# Side-chain replacements in a minibinder for Golgi phosphoprotein 3

A tryptophan on one helix is the landmark of this site on Golgi phosphoprotein 3 from Bacillaceae. Nearby lie a phenylalanine, a basic patch and a helical stretch rich in serine and threonine. All structures and outcomes here are computed predictions, and none comes from an assay.

Target: MLTLAEKLLLIALDDQTGKINMNASQSIHYGLAGAILMELTMQRCLDYNEKDKTIHIPQNANCKDELLNDSLLYLKDKYHGKTPKLQRVVQTLGFHINWHKKHIPFIERLIEKGILTKDEQKVLFLFTRNVYPSTQSGREDSIREKLRKAVLSNEDQEMEEQIFSLIGLLKACQIDKQLFSKDEYKLAKEKINRLMKKSPHGKAVSDTMQAMQAAVITSVTTTAVVAASSSASS

Starting binder, 71 residues: SKLQIKANYLVFLMKDDEADENDFQELERYFNEYAREDGPSMTGADRAVYRELYRQFRELYREFLERKRRQ

Structure prediction before any mutation:
Amino acid sequence: MLTLAEKLLLIALDDQTGKINMNASQSIHYGLAGAILMELTMQRCLDYNEKDKTIHIPQNANCKDELLNDSLLYLKDKYHGKTPKLQRVVQTLGFHINWHKKHIPFIERLIEKGILTKDEQKVLFLFTRNVYPSTQSGREDSIREKLRKAVLSNEDQEMEEQIFSLIGLLKACQIDKQLFSKDEYKLAKEKINRLMKKSPHGKAVSDTMQAMQAAVITSVTTTAVVAASSSASS
Amino acid sequence: SKLQIKANYLVFLMKDDEADENDFQELERYFNEYAREDGPSMTGADRAVYRELYRQFRELYREFLERKRRQ
């Protein structure tokens, strides 16, 4: 079973080059922060208080997934005895993931599962970088098709919480268009926008997952403003 | 880039009225690790950006500590 973080990374990585898609390069760590928080919440390793928009992490909280638990332990250490706002947690966990390259262990686990491979790409002269092309195992194509069908189907159909969560993260990271042909995307974009506005009918999606999607979107939007206004002295 | 991460965190701390010393200590560790690990290979442009970001960080951290001391 793949985590939300693993599924997000599969779609964010270009199948052929094995590099993070340029549209996601500055947002993927917030997307991963959101995916990890969503899954920790689904596993009841942490709680979200919707009334005051805070995260509570029980001191005895433990997650069986080692990679999710690594992030949980970071949060427990950073926020010992505190109930931080969700927005702050997404930001600081995103910085932690980005700084320490915490996406790499998830990629390594995908390689162990035979879904990705590790290679080196020559960049310039003697420089190389690790890249993670798809093995074309069909696992990634199955996930993409499942997401594509969920978006393009009749909007009256009930949607799985994990599927809704992943669509929201892809939208937040601006890689949702990766699922669709150019001809399909106009309709898909409209359907995704309606899906993200308000819960349709039923209980398919929790208010908690919507709040986490919104916090990721805010983090991505704030980062884009900083990147545009950042200056360097020379 | 690693410089952009520090810049983004710095701007986050400037806007966040709930920041605490653990946030400043974490960003300080990022600055120190960068200087130690990437310092020998920094370009002149990267070094100039690093110096300005570090200067702004130190000023913000000093202001935070002053405010906390008066509490």

Initially, binder helices 1 and 2 surround the target's Trp99, while binder Asn8, Tyr9 and Phe12 lie against its Phe95. Acidic binder residues pair with target Lys78, Lys82 and Arg88. Each mutant is compared with the working design, the best so far.

## 1. E18D

With E18D, the modelled interface improves. The binder's loop residue Glu18 rests against target Lys85, whereas the shorter Asp only grazes Lys85 and Arg88. Binder Asn8 gains contact with target Ser219 and a hydrogen bond to Thr222, so the benefit may be indirect. Asp18 is kept.

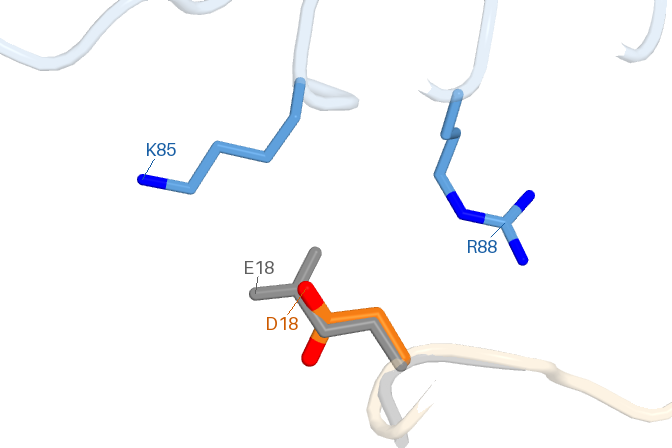
E18D near target Lys85 and Arg88, with the old side chain gray, the new one orange and target residues blue. The close-ups each come from a single predicted structure, whose polar contacts are dashed; only those that persist from model to model count as bonds in the text.

## 2. A19L and E33A

The A19L/E33A mutant ranks far worse. Binder Ala19 had brushed target Arg88, and Glu33 on helix 2 had hydrogen-bonded to Trp99. Alanine cannot make that bond, and leucine may crowd the loop, but the mutant has no reliable placement and either replacement could be responsible.

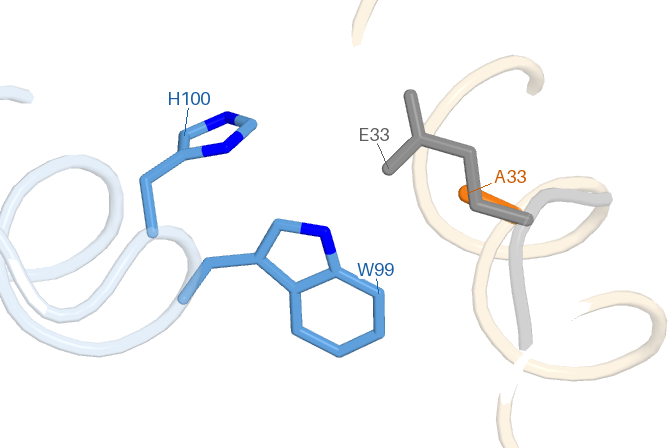
E33A beside target Trp99 and His100, overlaid on the earlier pose.

## 3. D20M and N22Y

Together, D20M and N22Y have a strongly negative predicted effect. The binder's Asp20 had formed a salt bridge with target Lys82, and its Asn22 a hydrogen bond to the Lys78 backbone. The mutant's position is uncertain; lost charge and added bulk are both plausible causes.

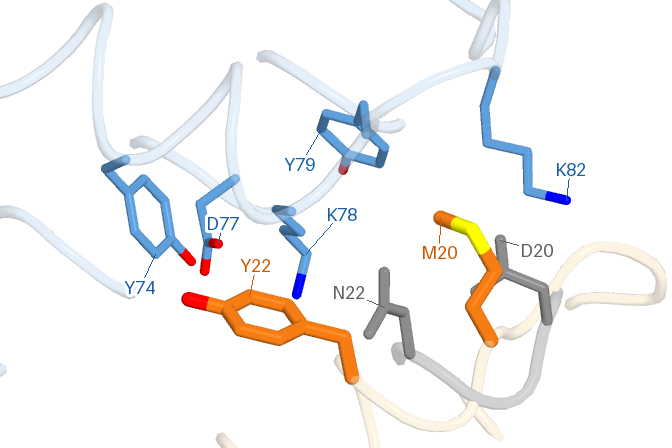
D20M and N22Y near target Tyr74, Lys78 and Lys82.

## 4. Y30W

Y30W makes the modelled interface deteriorate sharply. Binder Tyr30, on helix 2, lies against target Trp99, but with tryptophan here no dependable complex emerges. The larger double ring probably does not fit.

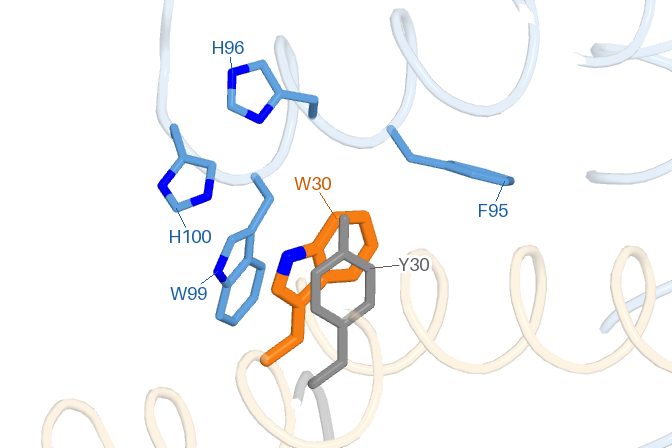
Y30W among target Phe95, His96, Trp99 and His100.

## 5. N8T

N8T ranks about level with the working design. On binder helix 1, Asn8 touches target Phe95 and hydrogen-bonds to Ser219 and Thr222. Threonine keeps most of this, giving up the Ser219 bond but adding contact with Thr218, apparently an even trade. Asn8 stays for now.

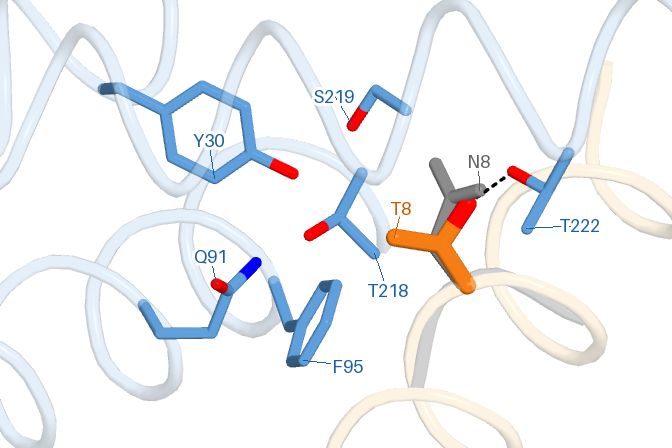
N8T near target Phe95, Thr218, Ser219 and Thr222.

## 6. A45W

The predicted effect of A45W is neutral. Both alanine and tryptophan at this position on binder helix 3 touch target Ser230, so the ring finds no new partner. Ala45 remains.

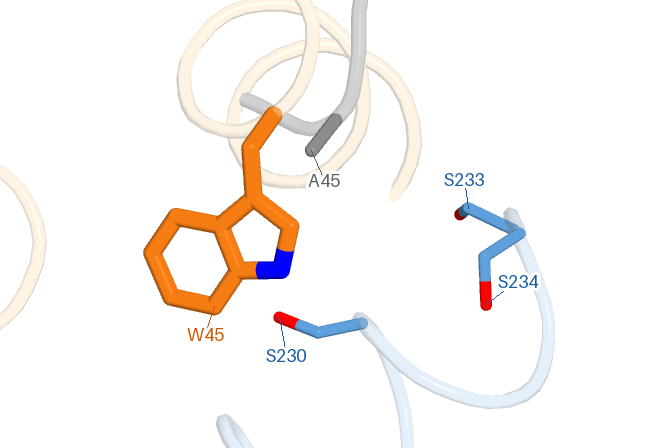
A45W beside target Ser230, Ser233 and Ser234.

## 7. N8T and S41R

Combining N8T with S41R is expected to enhance affinity, and both are carried forward. Binder Thr8 sits against target Phe95, Thr218, Ser219 and Thr222, without asparagine's hydrogen bonds. Position 41, on binder helix 2, has no stable target contact as either residue. Since N8T alone was neutral, the gain seems to need Arg41, alone or with Thr8, though the contacts do not show why.

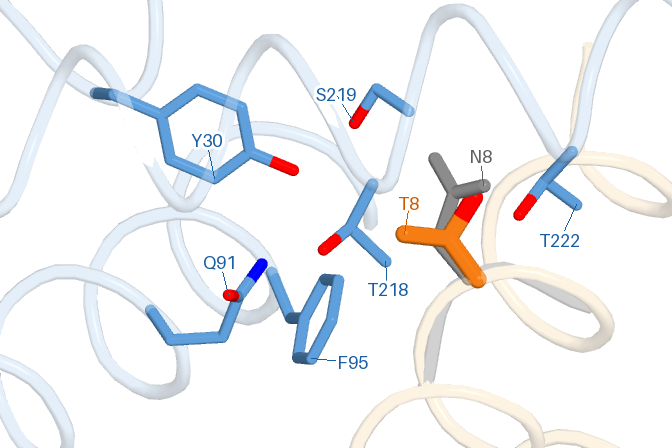
N8T, as part of the double mutant, near target Phe95, Thr218, Ser219 and Thr222.

## 8. F12L and A48H

The F12L/A48H pair is markedly inferior by the score. On binder helix 1, Leu12 touches the same target residues as Phe12: Arg88, Gln91 and Phe95. On helix 3, His48 meets target Ser233 more fully than alanine did. A few contacts even appear elsewhere, so the contacts leave the drop unexplained. Leucine may fill the space less well, or histidine may be a poor fit.

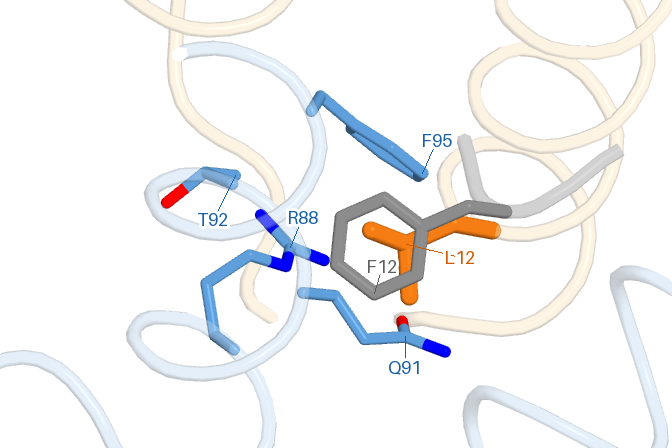
F12L against target Arg88, Gln91, Thr92 and Phe95.

## 9. E26Q and A45E

E26Q with A45E is expected to reduce affinity greatly. Binder Glu26, on helix 2, had hydrogen-bonded to target Tyr74 and formed a salt bridge with Lys78, which neutral glutamine cannot preserve. Glu45 adds a charge where alanine had met target Ser230. The mutant cannot be placed with confidence, and the two effects cannot be separated.

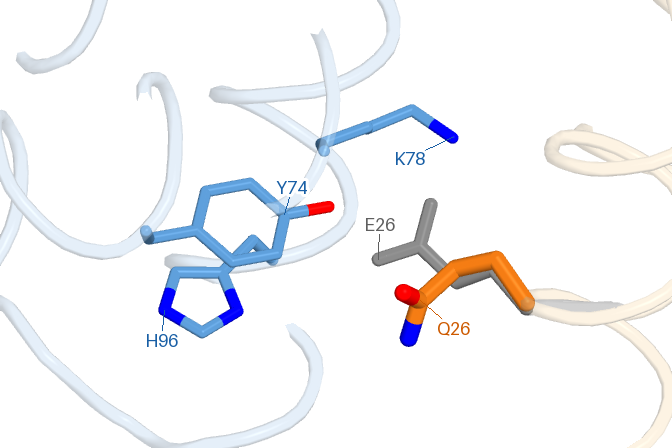
E26Q near target Tyr74, Lys78 and His96.

## 10. K6L

K6L ranks better and joins the working design. Both side chains on binder helix 1 lie against target Trp99, but leucine offers an uncharged, hydrophobic surface that plausibly suits the indole ring better. Binder Thr8 gains a hydrogen bond to target Thr222, which Val11 now also touches. Meanwhile, binder Gln4 loses its bond to Thr223, and Tyr9 its contact with Thr92.

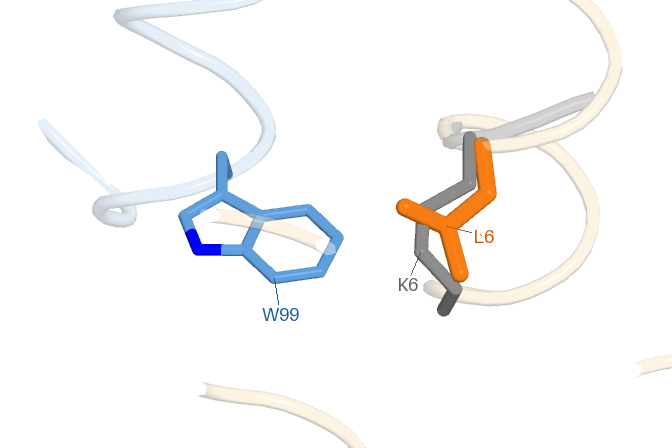
K6L beside target Trp99.

## 11. M14E and Y30F

M14E plus Y30F leaves the score essentially unchanged, and neither is kept. Binder position 14 has no lasting target contact either way. Phe30 meets target Trp99 as tyrosine does, suggesting that the hydroxyl is dispensable. Given the Y30W result, ring size probably matters more.

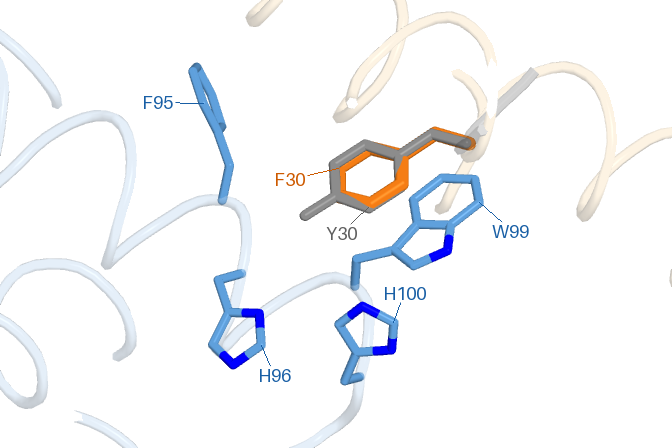
Y30F among target Phe95, His96, Trp99 and His100.

## 12. R29E

R29E has no appreciable predicted effect. Neither side chain at this position on binder helix 2 holds a contact with the target, which may be why the charge reversal is tolerated. Arg29 stays.

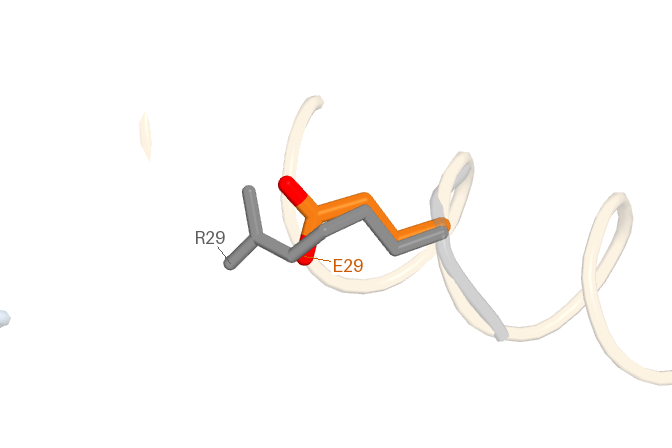
R29E, with no target residue close enough to be drawn.

## 13. Q4Y

With Q4Y, the ranking holds steady. Gln4 on binder helix 1 touches target Thr223 and Val226. Tyrosine reaches Ser219, Thr222 and Thr223 and hydrogen-bonds to the Ser219 backbone, but leaves Val226. The gains and loss seem to balance, and Gln4 is retained.

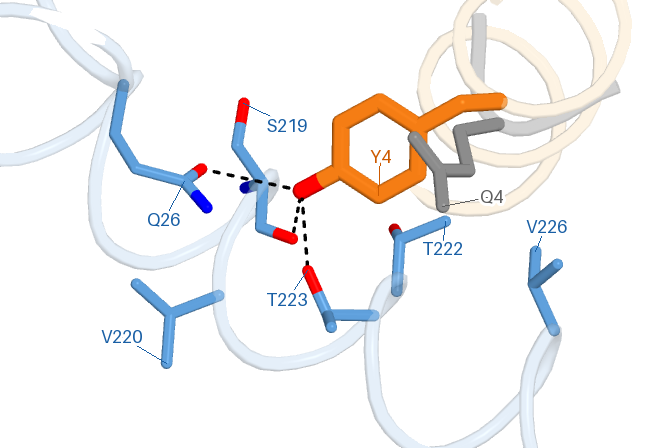
Q4Y near target Ser219, Thr222, Thr223 and Val226.

## 14. D18E

The reversion D18E is neither superior nor inferior by the score. Both acids in the binder loop now only skim target Lys85 and Arg88. Asp18 stays, although its earlier advantage appears to depend on the surrounding sequence.

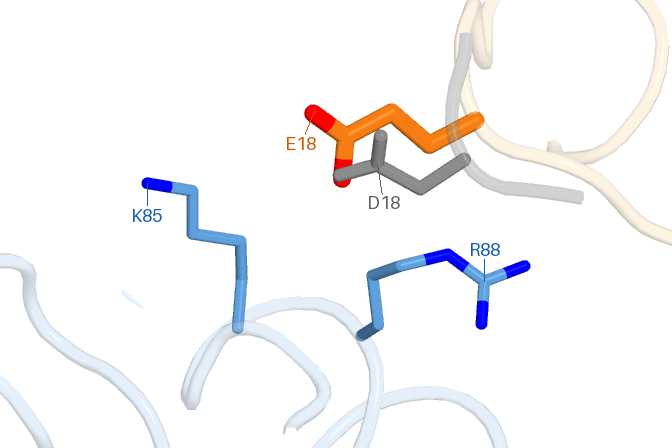
D18E near target Lys85 and Arg88.

## 15. Y9E

Under Y9E, the modelled interface deteriorates. Tyr9 on binder helix 1 touches target Phe95 and hydrogen-bonds to Lys78. Glutamate still touches Phe95 and trades that bond for a salt bridge with Arg88. Binder Ile5 and Phe12 gain contacts, but Thr8 loses Phe95, Thr218 and its bond to Thr222. Removing the ring may shift the helix at a cost the salt bridge cannot repay.

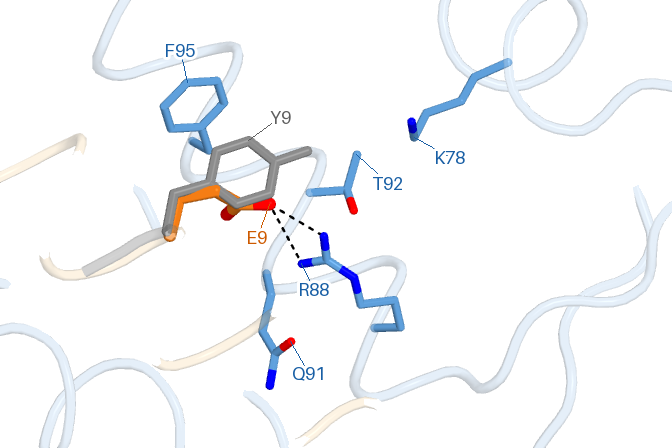
Y9E near target Lys78, Arg88 and Phe95.

## What the predictions favor

The best design comes from mutant 10 and carries K6L, N8T, E18D and S41R. It ranks far better than the start, with a confidently predicted interface.

Final binder: SKLQILATYLVFLMKDDDADENDFQELERYFNEYAREDGPRMTGADRAVYRELYRQFRELYREFLERKRRQ

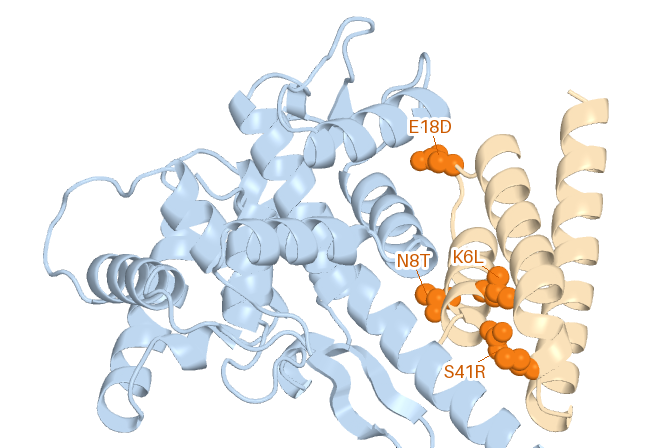
The final complex, with the target pale blue, the binder pale orange and the replaced side chains as orange spheres.

Around target Trp99, the predictions favor hydrophobic packing from binder Ile5, Leu6, Tyr34 and a single aromatic ring at position 30, with Glu33 supplying a hydrogen bond. Against target Phe95, they favor keeping binder Tyr9 and probably Phe12, while a small polar residue at position 8 reaches the target's Thr222.

The target's basic patch is matched by acids: binder Asp16 with Arg88, Asp20 with Lys82, Asp23 with Lys78 and Arg88, and Glu26 with Lys78. Keeping these and Glu33 is prudent, though the evidence for Asp20, Glu26 and Glu33 comes only from double mutants, and Asp16 and Asp23 are untested.

Avoid tryptophan at binder position 30 and glutamate at position 9. Larger rings at positions 4 and 45 are tolerated but bring no predicted gain.